# A nanobody against the strand face of an RWD domain-containing protein

The site on this RWD domain-containing protein from Hymenolepis diminuta posed a mixed chemical problem. Its strands placed acidic and amide side chains beside valines and isoleucines, so a binder had to cover nonpolar surface without leaving polar groups unpaired.

Target, possibly one domain of the full protein: MSLLEFEMVGIKSAIESEDQMQYEYVDDTSSQFVIQRVFARPVTYIFHIPSNYPREIPTFQYIGEEARLVNSVNAFPDTDRTLTRLFLRVIFLDYLRYNIPFPDCFMAIDPIFYLYLQNQYESSTE

Starting nanobody: DVQLQASGGGSVQAGGSLRLSCVASQNVTKFFSMGWYRQVPGSQRERVALILLVFTYYAGSVEGRFTISRDNAKNSIYLQMNNLKPEDSAVYYCRATNKKDYWGQGTQVTVSS

Folding the sequences together gives this model.
């Protein structure tokens, strides 16, 4: 099983247990993992997986409520080198912005990285 | 609940064209994705074409020959199939998703040499 195949099993399983998300995976010339969360104002994330992954790292784009494509690249290329870590950071920050508790099913994908994210963004005063 | 009605199948000679239609009971713009799948007996369904938001995707075996499109006014998606080959013979199913999978009944496409 490739790294990508292993990651996709975990991510898909977590999304399927979450009422507020859905996904499509497209594997043509370049692989795209497309996730939509539907609460508040819906947002769609498009994760681009390079053909030589994991040698090159993934990036993402998103489409907000106006259906306008907004480009974003992997801003943390030293820590978010896998699809899993990029996914977890992006979704963690999205849920944090709306004060929605991060689901246990996503935390369980990489509990060590979740603790890192929690420390990075939710630290200290509470 | 969502209902999908597929139509437009038939028999055609190789090199010919067919246009499949899928009418939804809901506004097609509310789906996350819509697409066409095909199946020959003894095989799993394979994805042929997909509309995902504003993007379209095609299986390599049909790229350049098939075109998926959406008509919001008619609550429909279409599959225009050109330059048909015997290998395209299958039952074609439309699919739509919005957290759940919805499948139409199949429509048979038969391409003779």
């Amino acid at each position: 099983m490739s790294l990508l195949e292993f990651e996709m099993v975990g991510i898909k399983s977590a999304i399927e247990s979450e009422d507020q998300m859905q996904y499509e995976y497209v594997d043509d010339t370049s692989s795209q993992f497309v996730i939509q969360r539907v609460f508040a104002r819906p947002v769609t994330y498009i994760f681009h997986i390079p053909s030589n992954y994991p040698r090159e790292i993934p990036t993402f784009q998103y489409i907000g409520e106006e259906a306008r494509l907004v480009n974003s690249v992997n801003a943390f290329p030293d820590t978010d080198r896998t699809l899993t870590r990029l996914f977890l950071r992006v979704i963690f920050l999205d849920y944090l912005r709306y004060n929605i508790p991060f689901p246990d099913c996503f935390m369980a994908i990489d509990p060590i990285f979740y603790l890192y994210l929690q420390n990075q963004y939710e630290s200290s005063t509470e | 609940d969502v209902q999908l009605q597929a139509s437009g199948g038939g028999s055609v000679q190789a090199g010919g064209s067919l246009r499949l239609s899928c009418v939804a009971s809901q506004n097609v713009t509310k789906f996350f994705s819509m697409g066409w799948y095909r199946q020959v007996p003894g095989s799993q369904r394979e994805r042929v074409a997909l509309i995902l938001l504003v993007f379209t995707y095609y299986a390599g075996s049909v790229e350049g020959r098939f075109t998926i499109s959406r008509d919001n006014a008619k609550n429909s998606i279409y599959l225009q199939m050109n330059n048909l080959k015997p290998e395209d013979s299958a039952v074609y199913y439309c699919r739509a998703t919005n957290k759940k999978d919805y499948w139409g009944q199949g429509t048979q496409v038969t391409v003779s040499s």

All structures and effects on binding came from computational prediction, not from experiment. Residues were numbered sequentially along each chain, without an antibody numbering scheme. Each candidate carried nanobody substitutions made on the incumbent, the best design up to that point, and was compared with it.

## CDR1 and CDR2 across the strands

The first candidate combined F to W at position 32 with Y to R at position 57. In CDR1, F32 lay against target Q22, Y23, E24, V34 and Q36; in CDR2, Y57 rested on target V26 and Q32 and hydrogen-bonded to the latter. Predicted binding was much weaker. No reliable pose emerged, and the substitutions' effects could not be separated.

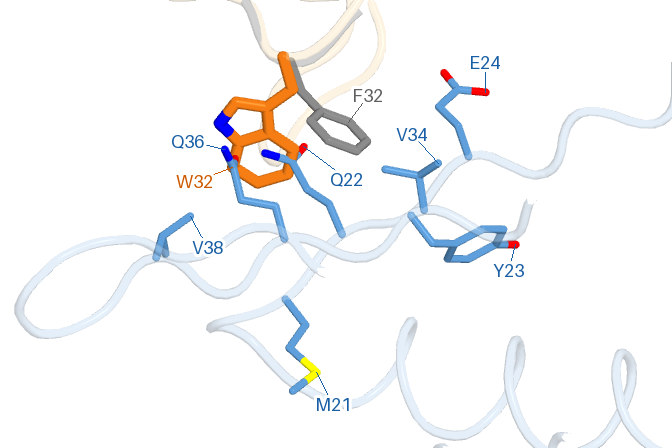
F to W at position 32, overlaid on the earlier pose near target Q22, Y23, E24, V34 and Q36, with the old side chain gray, the new one orange and target residues blue. Each close-up shows one of several predicted models, with close polar atoms joined by dashes; only those that persist from model to model count as bonds in the text.

The next paired F to L at position 32 with L to P at position 52, a CDR2 residue touching target E24 and V34. It was far inferior by the score and could not be placed with confidence. Loss of the ring or proline's constraint on the backbone may have contributed.

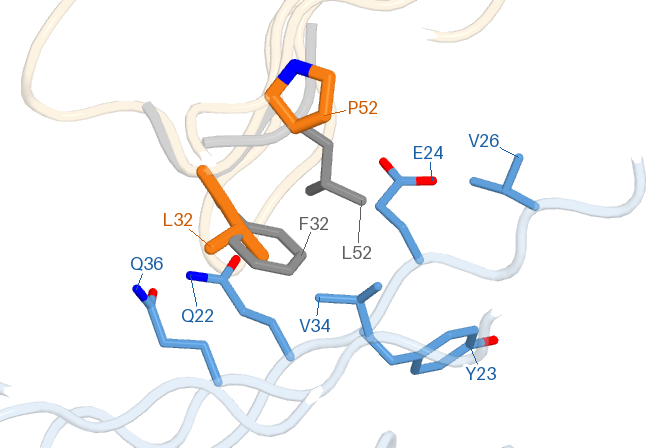
F to L at position 32 and L to P at position 52, overlaid on the earlier pose near target Q22, E24 and V34.

F to W at position 32 was then tested alone, at the same patch around target Y23. The modelled interaction got much weaker, with no dependable pose. Aromatic character was evidently insufficient, perhaps because the larger indole did not fit.

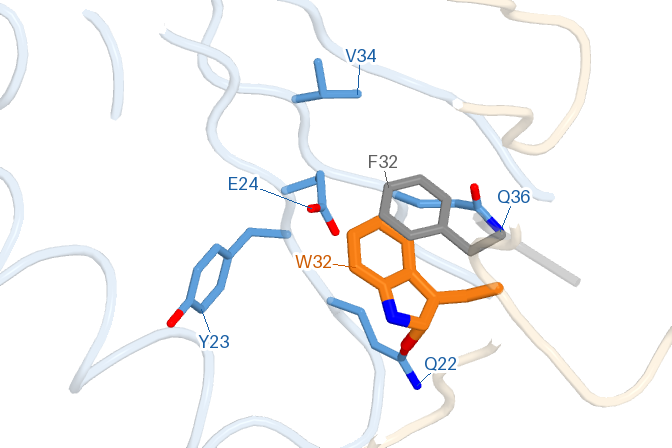
F to W at position 32, with target Q22, Y23, E24, V34 and Q36.

F to V at position 32 put a small branched group in place of that phenyl ring. This candidate was predicted to bind far more weakly, and its placement was uncertain. Valine probably could not span the surface that phenylalanine covered.

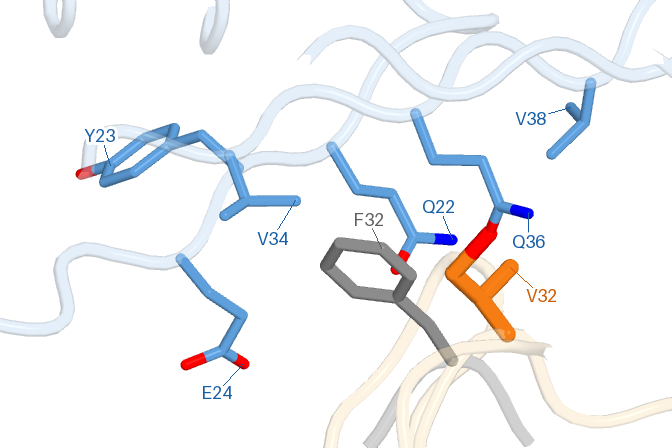
F to V at position 32, with target Q22, Y23, E24, V34 and Q36.

Y to L at position 57 replaced the side chain that met target V26 and Q32. Predicted binding was weaker. The pose was unresolved, but leucine offered neither a flat ring nor a hydrogen-bonding group, a plausible cause.

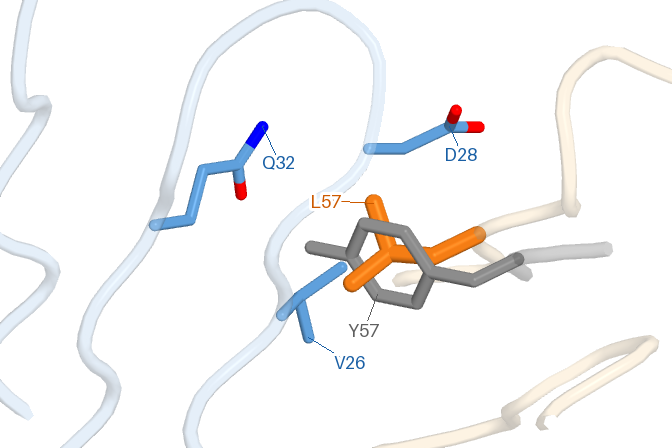
Y to L at position 57, with target V26, D28 and Q32.

F to N at position 32 came with L to K at position 50, where the CDR2 leucine only grazed target E24 and V26. The pair was far inferior by the score and yielded no trustworthy pose. Earlier results cast suspicion on the loss of F32, although the lysine's share was unknown.

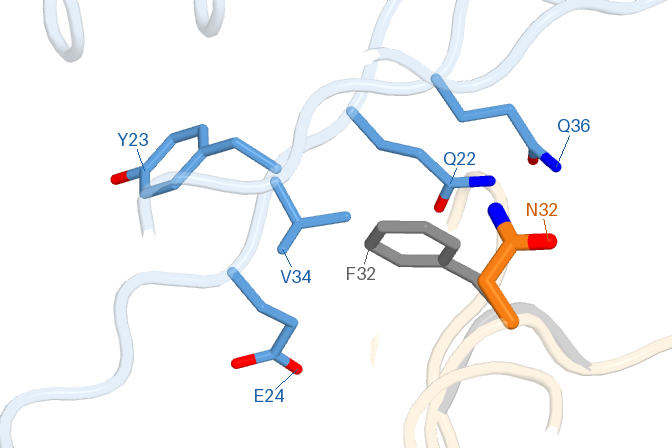
F to N at position 32, overlaid on the earlier pose near target Q22, Y23, E24, V34 and Q36.

## CDR3 at the central glutamate

R to I at position 95 replaced a CDR3 arginine that formed a salt bridge with target E24. The modelled interaction became much weaker, and no clear binding mode was found. Isoleucine could not offset the glutamate's charge, which likely made covering it costly.

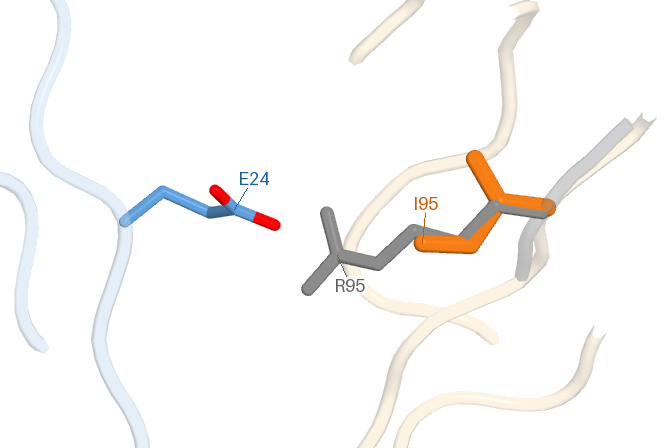
R to I at position 95, overlaid on the earlier pose beside target E24.

## The CDR2 tip and the CDR1 contact patch

One candidate joined L to V at position 53 with V to M at position 54. L53 had touched target T44, whereas V54 had no consistent partner. Predicted binding was stronger, and this became the incumbent. Both new residues contacted target I63, and nanobody L50 settled against target E24. Better coverage of the nonpolar I63 was a likely reason, though neither substitution was tested alone.

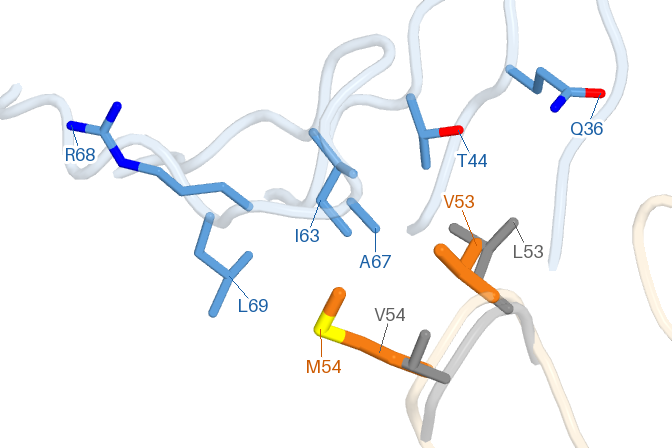
L to V at position 53 and V to M at position 54, with target T44, I63 and R68.

F to K at position 32 revisited the ring lying over target Q22, Y23, E24, V34 and Q36. The candidate was predicted to bind much more weakly and lacked a credible pose. Despite the nearby target glutamate, a flexible cation apparently could not replace the ring's shape.

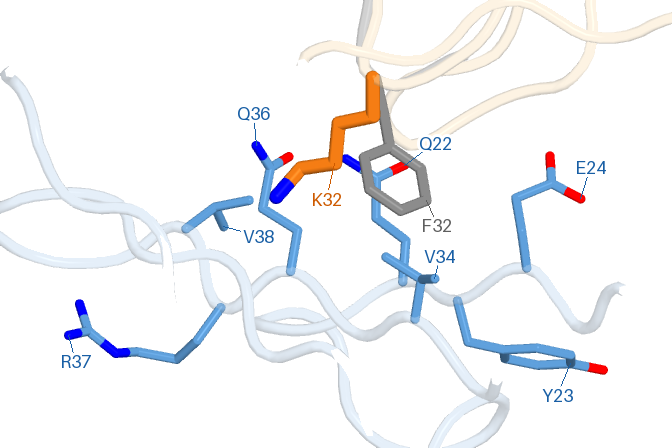
F to K at position 32, overlaid on the earlier pose near target Q22, Y23, E24, V34 and Q36.

F to L at position 55 altered a CDR2 residue that, in the incumbent, touched target I46 and L69. The modelled interaction got stronger, and the substitution was carried forward. L55 met target I46 and I63. Nanobody R47, in the framework, gained contact with target V26 but lost a salt bridge to target E24, while nanobody F32 left target V34. Leucine may have fitted the aliphatic patch better, though these mixed shifts left the cause uncertain.

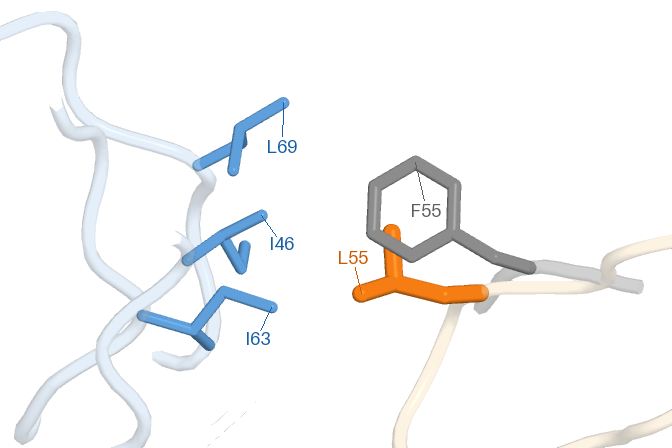
F to L at position 55, with target I46, I63 and L69.

## Polar contacts of CDR3 and CDR2

N to D at position 98 changed a CDR3 amide that hydrogen-bonded to target Q22. Predicted binding was essentially unchanged, so the incumbent stayed. D98 only brushed that glutamine, suggesting that the hydrogen bond contributed little.

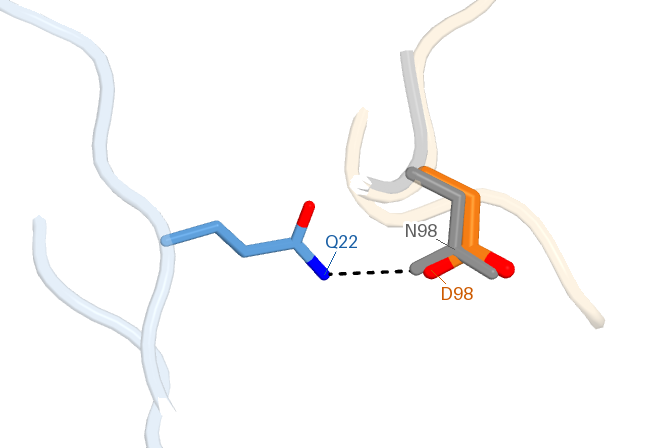
N to D at position 98, with target Q22.

L to K at position 55 was combined with Y to L at position 57, affecting contacts with target I46 and I63, and with target V26 and Q32, respectively. This candidate was far inferior by the score. K55 left both isoleucines and scarcely reached target Q32, while L57 kept only target V26. Nanobody R47 lost its hydrogen bond to the target Y25 backbone and its contact with V26. A charge probably suited the nonpolar patch poorly, but the leucine substitution had already been unfavorable alone.

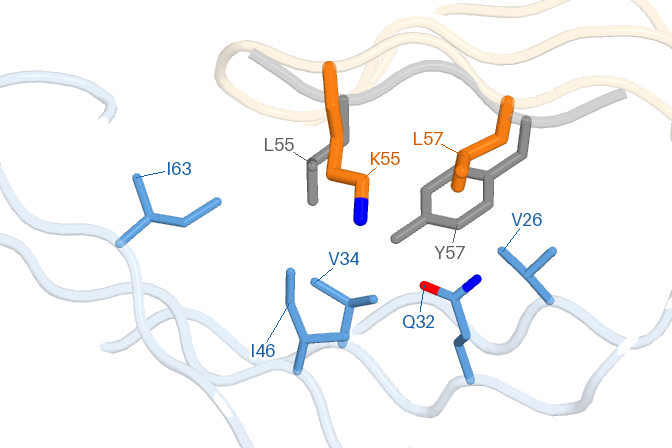
L to K at position 55 and Y to L at position 57, with target V26, Q32, I46 and I63.

R to L at position 95 again replaced the salt-bridge partner of target E24. Predicted binding was much weaker, with no settled pose. Two differently branched hydrocarbons had now given the same result, pointing to a need for arginine's charge or reach.

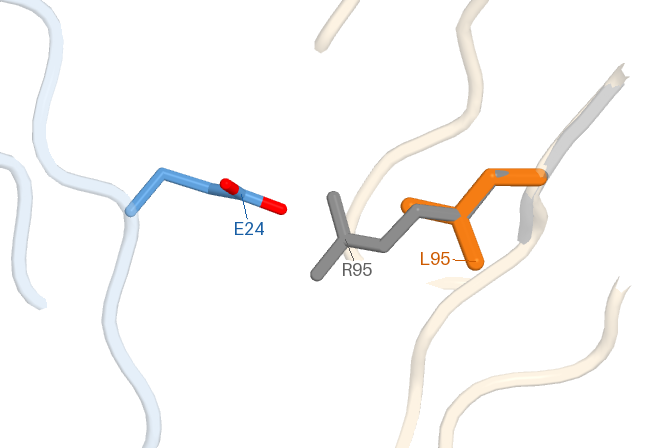
R to L at position 95, overlaid on the earlier pose beside target E24.

Y to R at position 57 was tested alone, opposite target V26 and Q32. The modelled interaction got far weaker. Yet R57 retained the V26 contact and the hydrogen bond to Q32. Nanobody F32, R47 and K99 even gained contacts with target V34, E24 and M21, respectively, while R47 lost V26 and nanobody L55 lost I63. The contacts did not readily explain so large a drop; tyrosine's rigid ring may have mattered.

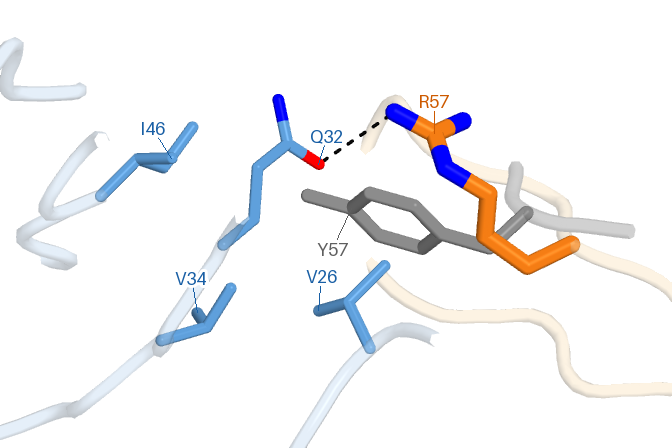
Y to R at position 57, with target V26, Q32, V34 and I46.

## Along CDR2

A to H at position 59 enlarged a residue that lay just within reach of target D28. The candidate was comparable by the score and was not kept. H59 remained marginal to D28, and nanobody R47 lost contact with target V26. The position probably sat too far out to matter much.

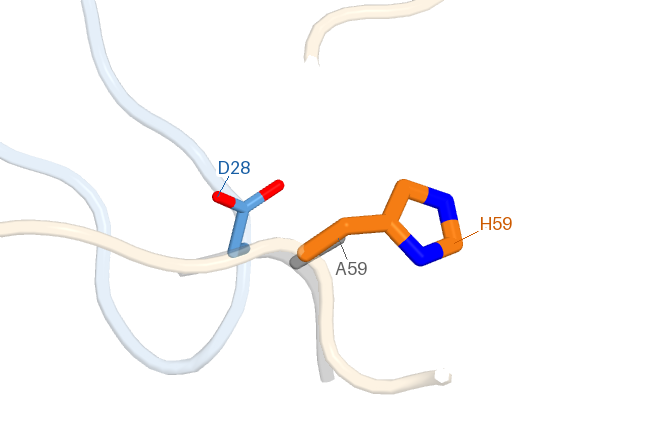
A to H at position 59, with target D28.

L to V at position 52 shortened a side chain resting on target E24 and V34. This candidate was predicted to bind more tightly and became the incumbent. V52 kept both partners, nanobody F32 regained target V34, and nanobody K99 gained packing against target Q22, although nanobody L55 lost target I63. The smaller residue may have let neighboring loops sit closer.

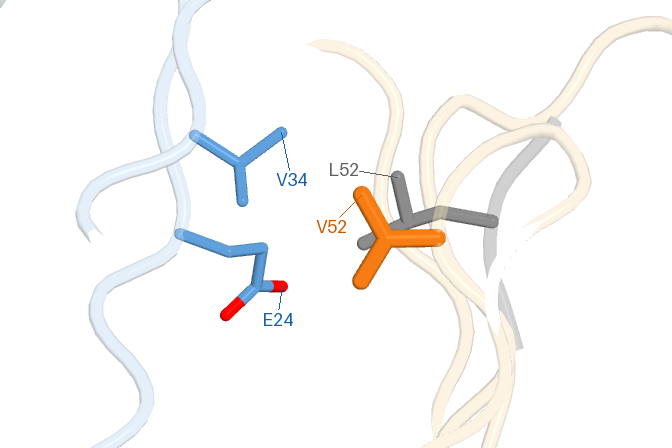
L to V at position 52, with target E24 and V34.

Y to K at position 58 replaced a tyrosine in only glancing contact with target D28. Predicted binding stayed about level, and the incumbent was retained. K58 formed no salt bridge with D28, presumably being too peripheral, while nanobody L55 recovered target I63.

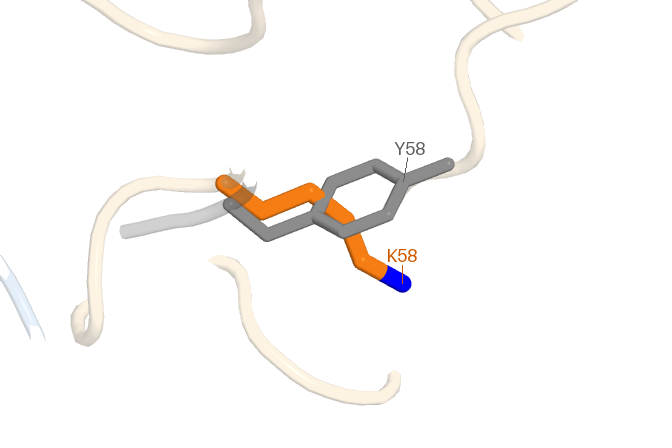
Y to K at position 58, with no target residue close enough to be drawn.

## The resulting interface

The best design carried L to V at positions 52 and 53, V to M at position 54, and F to L at position 55. Its predicted binding was much stronger than that of the starting nanobody, and its interface was modelled with moderate confidence.

Final nanobody: DVQLQASGGGSVQAGGSLRLSCVASQNVTKFFSMGWYRQVPGSQRERVALIVVMLTYYAGSVEGRFTISRDNAKNSIYLQMNNLKPEDSAVYYCRATNKKDYWGQGTQVTVSS

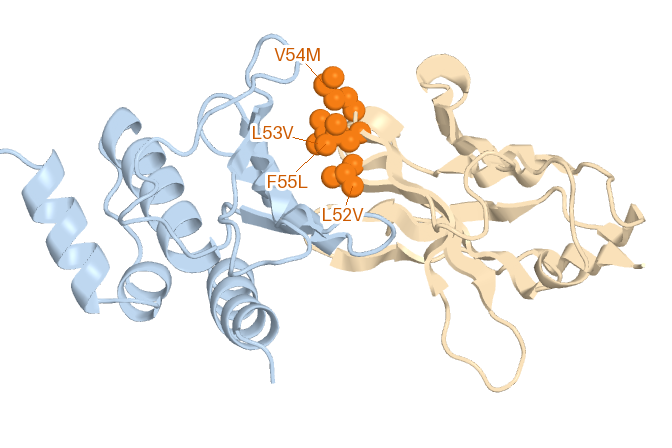
The whole final complex, with the target pale blue, the nanobody pale orange and side chains that differ from the start as orange spheres.

The predictions favored three anchors on the nanobody: phenylalanine at position 32 over the target patch around Y23 and V34, arginine at 95 paired with target E24, and tyrosine at 57 against target V26 and Q32. Around them, they favored nonpolar, nonaromatic CDR2 side chains: V52 on target E24 and V34, V53 on T44 and I63, M54 on I63 and R68, and L55 on I46 and L69.

Nanobody S33, R47 and K99 added polar contacts with target E24, D28, and D19 and Q22, respectively, but were never varied. Positions 58, 59 and 98 tolerated the one substitution tried at each. The predictions argued against resizing or removing the ring at 32, placing a hydrocarbon at 95, and using leucine or arginine at 57. Proline at 52 and lysine at 50 or 55 remained suspect, having appeared only alongside other substitutions.